Mutations in a nanobody modelled against a Debaryomycetaceae Sm domain-containing protein

The starting design is a 125-residue nanobody that sits with its three binding loops, CDR1, CDR2 and CDR3, against an Sm domain-containing protein from Debaryomycetaceae. Nothing here is measured in a laboratory: both the structures and the effects of mutations are computed.

Target sequence: MTGLSPESLISAQMHVTITDCRNFDGILTAIDPFGNLLLSETYEISKDKFDDSKVHQRKIGLVSIPRSTIKSIKVDKRTHERIFKS

Starting nanobody sequence: QVQLQESGGGLVQPGGSLRLSCAASGFTSVFDIVGWFRQAPGKEREFVAASPWLVEASNYADSVKGRFTISTDNAKNTVYLQMNSLNSGDTAVYYCAAMPFSRKGYRSPAAYDYWGQGTQVTVSS

Backbone model:
């Protein structure tokens, strides 16, 4: 009954940075057997060309992020606690 | 199959710093856990730090919190342990290890399937 699994992170908000430094904010919807992430309600986040303090969001919707392109994943405190509890 | 090999150990003076590297390959999930353990002579292997491979979420033993930082680089297939403010209690053989995300007990050596050979860290007083 107790135990941590990748499925326990389904529905978590994730900020994913990929190797070309693009950033995506989305909801983890699935993980395939090869470790690729399926995100829903996903936005690409980029900085304004003329004002580094401003960001732009482009709605992508549903996106599959190949495992090999992932540089880092940020999660909120609740999700962090779920990764390390049990 | 996962393969792990540590490097970067050596002799350092108290208060000094070292960065250990662990070349890793064969991970199947971005959430698999990588960890560092250490073993001083005559003692049991003890937990130092752990992190999922690509998630910025780490956990540390109380004795190293604030001084050590675990990190990973997916492009280089490498996990690091940055060790600062070293003292004589940090003298040990350091091991990197990996386990599937689906397991619990990330602080227990028994949960980890894969181990490196170890690298010696000696803090001279």
């Amino acid at each position: 009954m107790t135990g941590l699994s990748p499925e326990s992170l389904i529905s978590a908000q994730m900020h994913v940075t990929i190797t070309d430094c693009r950033n995506f904010d989305g909801i983890l919807t699935a993980i395939d057997p090869f470790g690729n992430l399926l995100l829903s309600e996903t936005y690409e986040i980029s900085k304004d060309k003329f004002d580094d303090s401003k960001v732009h969001q482009r709605k992508i919707g549903l996106v599959s992020i190949p495992r090999s392109t992932i540089k880092s994943i940020k999660v909120d405190k609740r999700t962090h606690e779920r990764i390390f509890k049990s | 199959q996962v393969q792990l090999q540590e490097s970067g150990g050596g002799l350092v003076q108290p208060g000094g710093s070292l960065r250990l590297s662990c070349a890793a390959s064969g991970f199947t999930s971005v959430f698999d856990i990588v960890g560092w353990f250490r073993q001083a002579p005559g003692k049991e292997r003890e937990f130092v730090a752990a992190s999922p491979w690509l998630v910025e979420a780490s956990n540390y033993a109380d004795s190293v919190k604030g001084r050590f930082t675990i990190s990973t680089d997916n492009a280089k297939n490498t996990v690091y342990l940055q060790m600062n403010s070293l003292n004589s209690g940090d003298t040990a053989v350091y091991y990197c290890a990996a386990m599937p995300f689906s397991r619990k007990g990330y602080r227990s050596p028994a949960a980890y399937d894969y181990w490196g050979q170890g690298t010696q860290v000696t803090v001279s007083s």

Residues are numbered sequentially along each chain, not by an antibody convention. In CDR1, binder F31 rests in a hydrophobic patch formed by target L9, M14, L28, I31 and L37. CDR2 runs alongside a target strand, where binder L54 and E56 form backbone hydrogen bonds with target I73, and continues to the helix carrying target H80, I83 and F84. In CDR3, binder F101 lies against the target's N-terminal segment and Y106 against target F84. Each new design is made from the best one so far, called the incumbent, and compared with it.

The first design changes S to D at position 51, a CDR2 residue that only grazes target F84. The binder bearing this mutation is predicted to underperform the incumbent by a wide margin, and the starting design stays. The variant cannot be placed on the target with confidence. A plausible cause is the cost of putting a charged carboxylate in a sheltered spot near an aromatic ring.

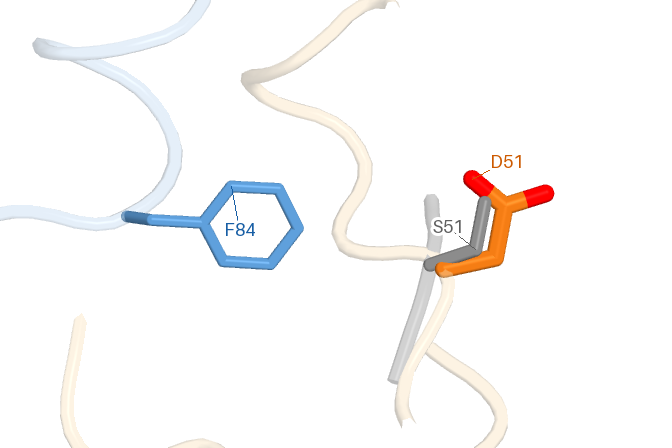
S to D at position 51 near target F84, overlaid on the earlier pose, with the old side chain gray, the new one orange and target residues blue. Here and below, any dashes link polar atoms that lie close in one sampled model; the discussion ignores those that don't recur across predictions.

The next design changes W to G at position 53, in CDR2, where the tryptophan makes marginal contact with target R67. With this mutation, the binder is expected to bind more loosely, so tryptophan is retained. No reliable pose emerges. Since little direct contact is at stake, the loss may come from glycine's flexibility loosening the loop just before it pairs with the target strand.

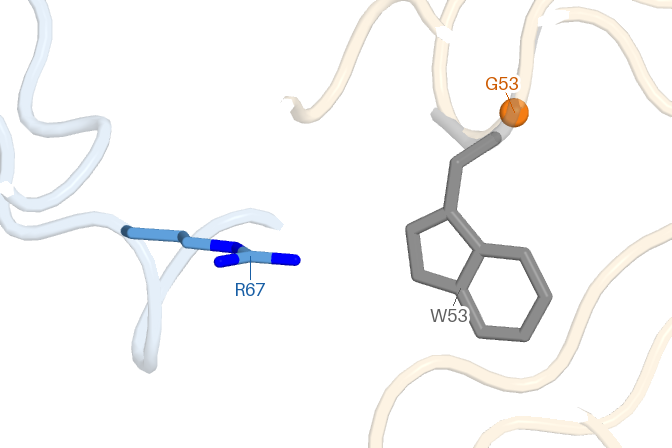
W to G at position 53, shown with target R67.

In CDR3, F to L at position 101 replaces a ring that lies against target L4, S5, P6, L9 and I83. The variant is likely a better binder than the incumbent and takes its place. The leucine keeps only the contact with target L4, so the contacts do not explain the gain. A smaller hydrophobic side chain may be easier to accommodate beside the N-terminal segment.

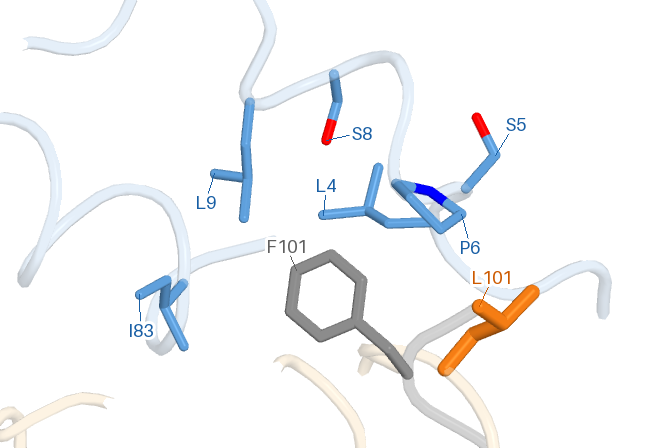
F to L at position 101, shown with target L4, S5, P6, S8, L9 and I83.

A paired design changes A to P at position 57 and S to N at position 58. Here in CDR2, the alanine sits against target H80 and the serine's backbone hydrogen-bonds to the same residue. In predicted binding, the advantage goes to the incumbent by a large margin, and both mutations are dropped. The pose becomes uncertain. Proline restricts the backbone and could distort this stretch, but its effect cannot be separated from that of the asparagine.

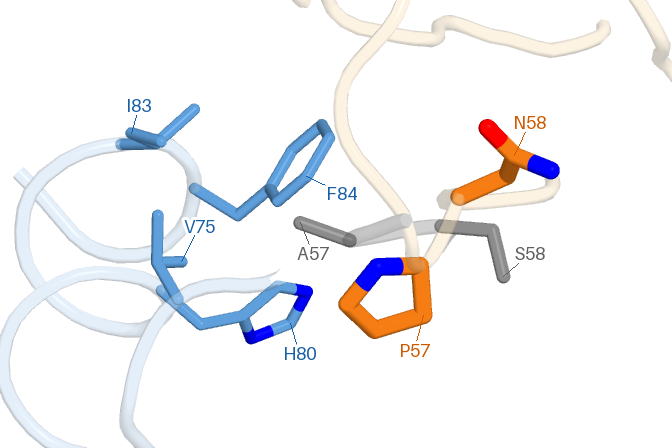
A to P at position 57 and S to N at position 58, shown with target V75, H80, I83 and F84.

S to R at position 102 alters a CDR3 serine that contacts target L4 and shares a backbone hydrogen bond with it. Judged against the incumbent, the mutation confers essentially no change in predicted binding and is not kept. The arginine lies against target S5 instead. The exchange suggests that this edge of the interface can rearrange at little cost.

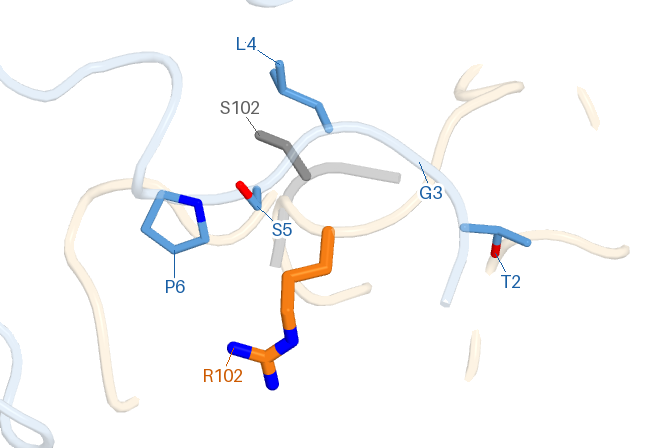
S to R at position 102 with target T2, G3, L4, S5 and P6, the old binder overlaid on the new pose.

In CDR1, I to T at position 33 replaces a side chain that lightly brushes target I83. According to the structural model, the mutation decreases binding, and isoleucine stays. The threonine has no consistent contact with the target. Being smaller and more polar, it may weaken both the hydrophobic rim of the interface and the support for neighbouring binder loops.

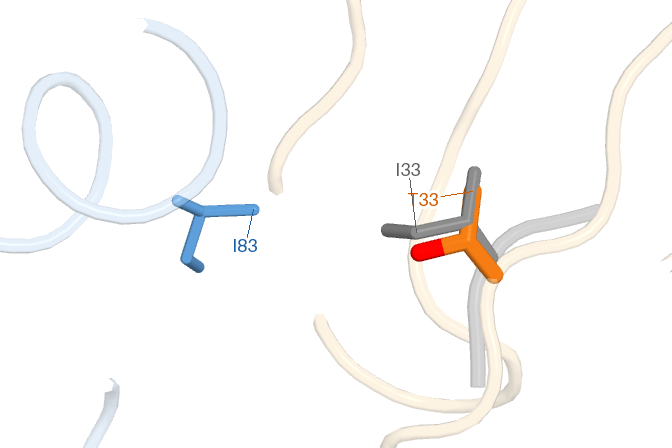
I to T at position 33, shown with target I83.

Also in CDR1, F to M at position 27 changes a residue in slight contact with target R67. The binder bearing methionine is predicted to perform like the incumbent, which remains in place. The new residue hydrogen-bonds to target R67 through its backbone. Such a bond needs no particular side chain, which may be why the ring is dispensable.

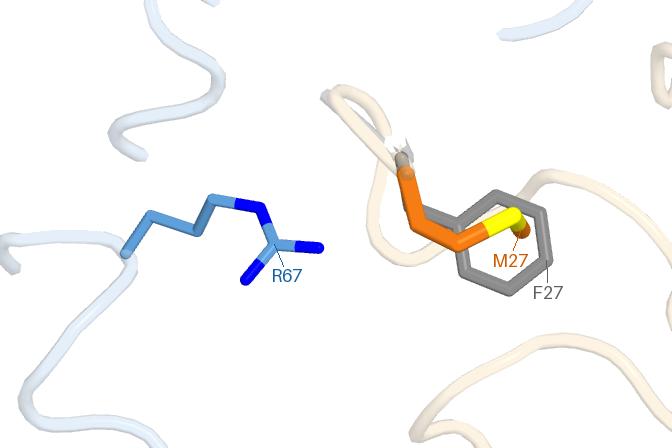
F to M at position 27, shown with target R67.

W to R at position 53 returns to the CDR2 tryptophan at the fringe of target R67. With this mutation, the binder is expected to bind more tightly, and it becomes the incumbent. The new arginine lies close to target R67, a pairing of like charges that would ordinarily be unfavorable. Binder F27 gains a backbone hydrogen bond to that residue, while binder framework residue N74 loses its hydrogen bond to it and binder K104 loses contact with target S86. These shifts offer no clear explanation. Together with the glycine result, they suggest that position 53 benefits from a substantial side chain that need not be aromatic.

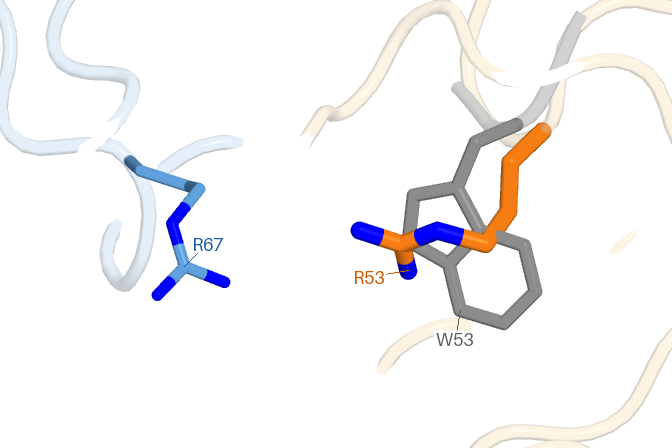
W to R at position 53, shown with target R67.

F to I at position 31 alters the CDR1 ring seated among target L9, M14, L28, I31, L37 and I73. The variant is likely a poorer binder than the incumbent and is set aside. The isoleucine reaches only target L9. Binder V30 picks up target G35, but the backbone bond from binder F27 to target R67 disappears. Hydrophobic character alone seems insufficient here, since a shorter, branched side chain cannot span the patch as the ring does.

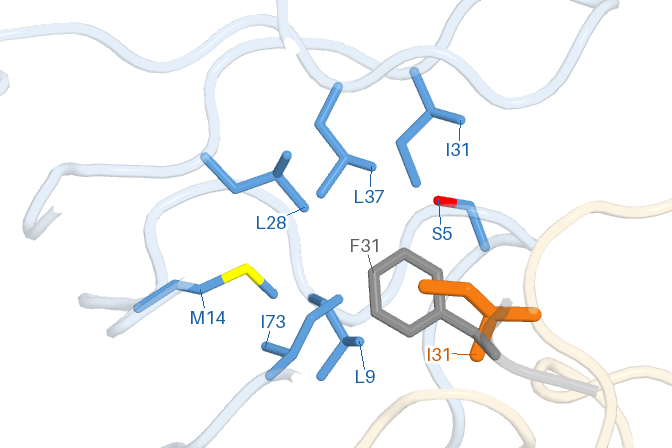
F to I at binder position 31, shown with target S5, L9, M14, L28, I31, L37 and I73.

Another CDR2 design combines L to N at position 54 with V to I at position 55. The leucine contacts target I70 and forms a backbone hydrogen bond with target I73, while the valine rests against target I73 and V75. In predicted binding, the variant holds a large advantage, and both mutations are carried forward. The asparagine preserves the leucine's interactions, and the isoleucine keeps the valine's while extending to target I83. Elsewhere, binder V30 meets target I31, binder A57 meets target F84, and binder N74 hydrogen-bonds to the backbone of target K71. Isoleucine may better fill the space between strand and helix, and asparagine may suit the turn of the loop, but neither can be credited alone.

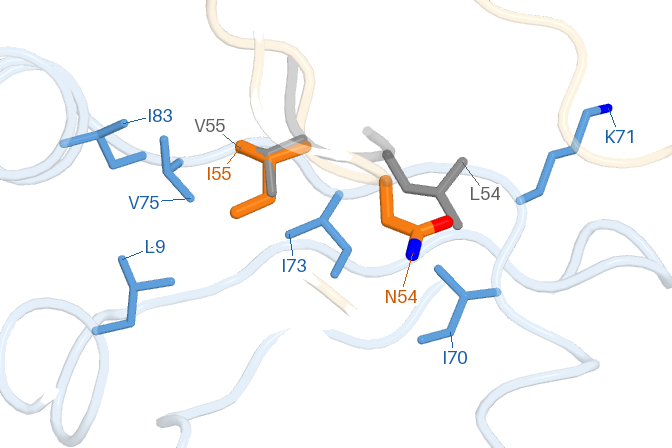
L to N at position 54 and V to I at position 55, shown with target L9, I70, K71, I73, V75 and I83.

K to R at position 104 modifies a CDR3 residue that just reaches target S86, at the end of the chain. Relative to the incumbent, the mutation confers no appreciable change in modelled binding, so lysine stays. The arginine makes the same glancing contact, as might be expected when one long, positive side chain replaces another at the periphery.

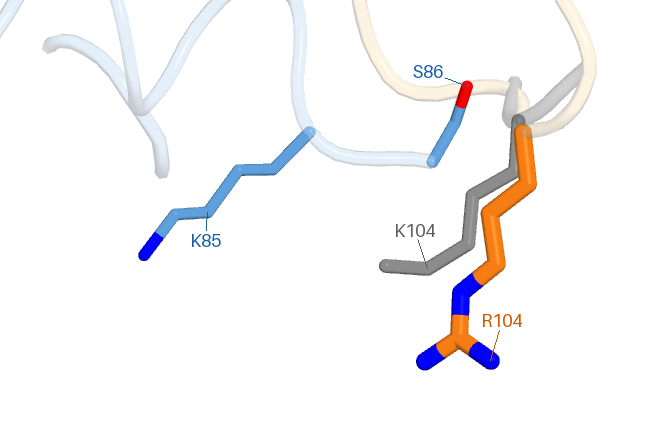
K to R at position 104, shown with target K85 and S86.

P to L at position 52 is combined with S to L at position 102. The CDR2 proline lies against target I83 and F84, and the CDR3 serine now only skims target L4 and P6. According to the model, the pair sharply decreases binding, and neither is adopted. Binder L52 retains target I83 but not F84, while binder L102 contacts target L4 and I83. CDR1 shifts as well: binder F31 trades target M14 and I73 for P6, and binder V30 trades target I31 for R67 and I70. The added bulk may push the binder out of its seat. The earlier tolerance of arginine at 102 casts suspicion on the loss of proline, though this design does not isolate it.

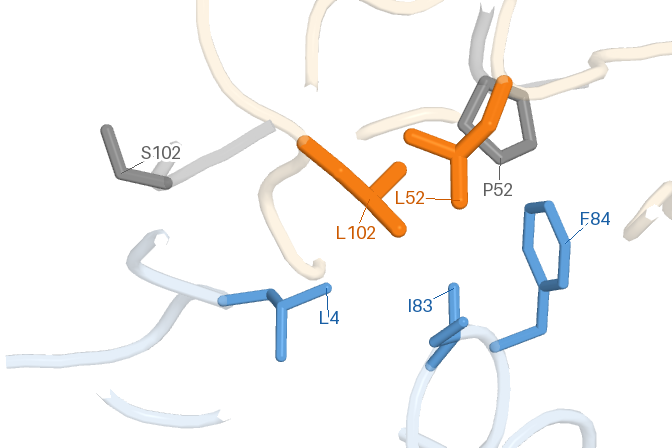
P to L at position 52 and S to L at position 102 with target L4, I83 and F84, the old binder overlaid on the new pose.

R to L at position 107 changes a CDR3 residue with no persistent target contact. The binder bearing leucine is predicted to perform about as well as the incumbent, which is retained. The leucine also stays clear of the target. Binder A57 loses its contact with target F84 and binder Y106 its hydrogen bond to that residue's backbone, apparently at little cost.

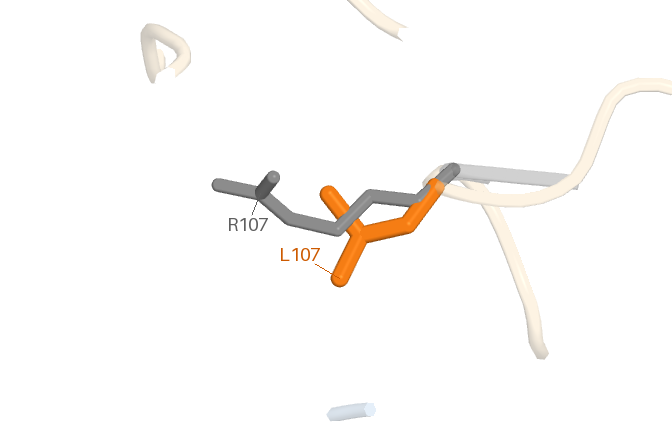
R to L at position 107, with no target residue near enough to be drawn.

F to Y at position 27 adds a hydroxyl to the CDR1 residue whose backbone hydrogen-bonds to target R67. The binder is expected to bind as before, and phenylalanine stays. The tyrosine only grazes target P33 and R67, but binder T28 gains a hydrogen bond to target R67, and binder V30 contacts target G35 and R67. As with methionine, the side chain seems to matter little, perhaps because neighbouring residues can engage the arginine.

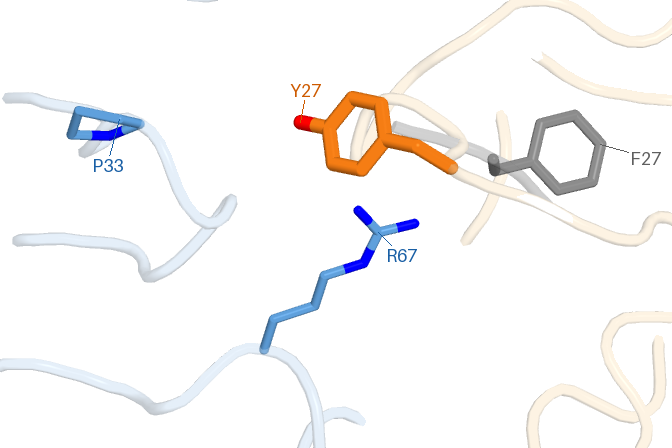
F to Y at position 27, shown with target P33 and R67.

F to Q at position 31 replaces the CDR1 ring that contacts target L9, M14, I31, L37 and I73. The variant is likely a far poorer binder than the incumbent and is discarded. Its placement on the target is unreliable. Glutamine presumably gives up the ring's broad surface and also brings a polar amide into a nonpolar patch, which would account for a steeper loss than with isoleucine.

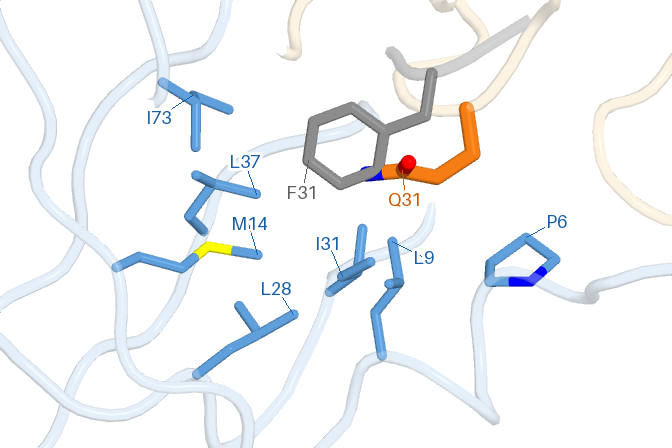
F to Q at binder position 31, shown with target P6, L9, M14, L28, I31, L37 and I73.

N to G at position 59 removes a CDR2 side chain that leans on target F84. In computed binding, the advantage goes to the incumbent, which keeps its asparagine. Glycine leaves only a faint contact with the target ring. The likely costs are less cover for F84 and a more flexible binder backbone.

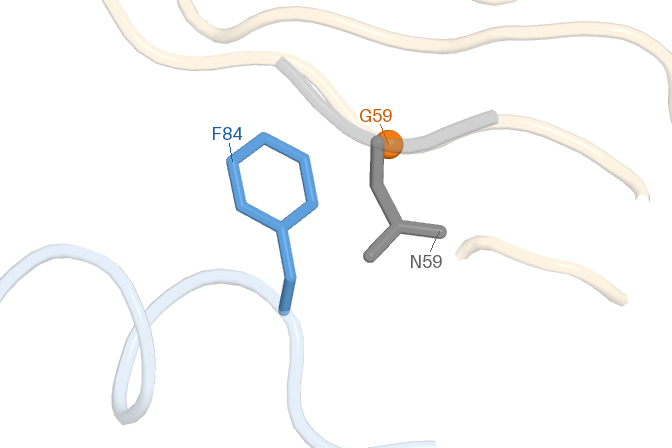
N to G at position 59, shown with target F84.

T to I at position 28 is paired with A to G at position 50. The CDR1 threonine hydrogen-bonds to target R67 through its backbone, and the CDR2 alanine lightly touches target F84. Compared with the incumbent, the pair confers greatly diminished predicted binding and is not kept. Both positions retain their interactions, although binder Y106 loses its hydrogen bond to the backbone of target F84. That bond also vanishes without penalty in the position 107 variant, so the contacts do not explain the drop, and either mutation could be responsible.

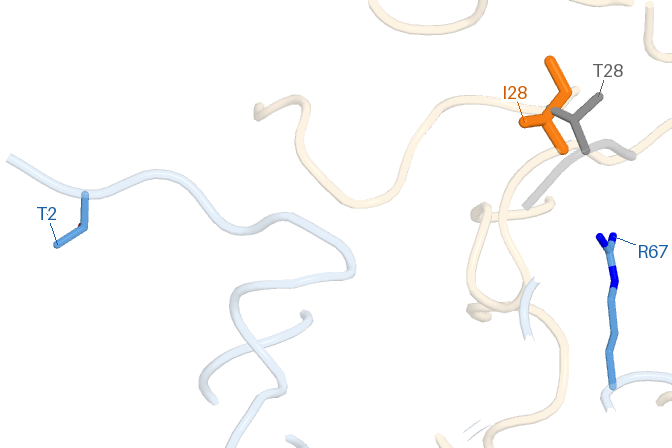
T to I at binder position 28, shown with target T2 and R67.

I to N at position 55 alters the CDR2 side chain lodged among target I73, V75 and I83. According to the model, the mutation strongly decreases binding, and isoleucine is retained. The variant finds no dependable pose. Asparagine is similar in size but polar, and these nonpolar neighbours probably offer its amide no hydrogen-bonding partner.

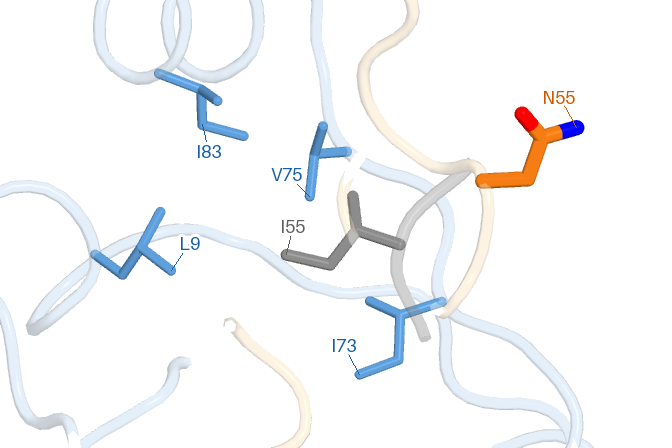
I to N at position 55 with target L9, I73, V75 and I83, the variant overlaid on the earlier pose.

The best design overall carries W to R at position 53, L to N at position 54, V to I at position 55 and F to L at position 101. It is predicted to bind far better than the starting design, and its interface is modelled with confidence.

Final nanobody sequence: QVQLQESGGGLVQPGGSLRLSCAASGFTSVFDIVGWFRQAPGKEREFVAASPRNIEASNYADSVKGRFTISTDNAKNTVYLQMNSLNSGDTAVYYCAAMPLSRKGYRSPAAYDYWGQGTQVTVSS

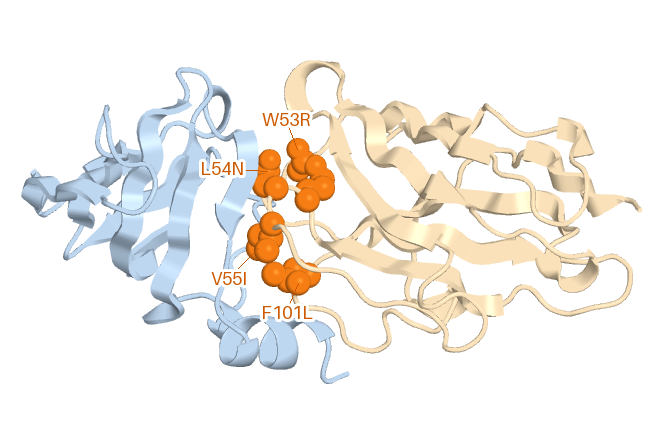
The final complex, with the target pale blue, the binder pale orange and the side chains that differ from the start as orange spheres.

For this target, the predictions favor two hydrophobic anchors: phenylalanine at binder position 31, spanning target L9, M14, I31, L37 and I73, and a branched nonpolar residue at 55, among target I73, V75 and I83. The best combination pairs isoleucine at 55 with asparagine at 54, while the backbones of binder residues 54 and 56 bond to target I73. Against the helix from target H80 to F84, the predictions favor keeping binder P52, A57, S58 and N59, although only N59 is tested alone, and isoleucine is preferred to threonine at 33. Arginine is favored at 53 despite the nearby target R67, and leucine at 101, where it finally rests against target L9.

Binder positions 27, 102, 104 and 107 tolerate the single mutations tried, without predicted gain. The changes to avoid are a polar side chain at either anchor, a smaller hydrophobic one at 31, aspartate at 51, glycine at 53 or 59, and the paired mutations tried at 57 and 58, 52 and 102, and 28 and 50.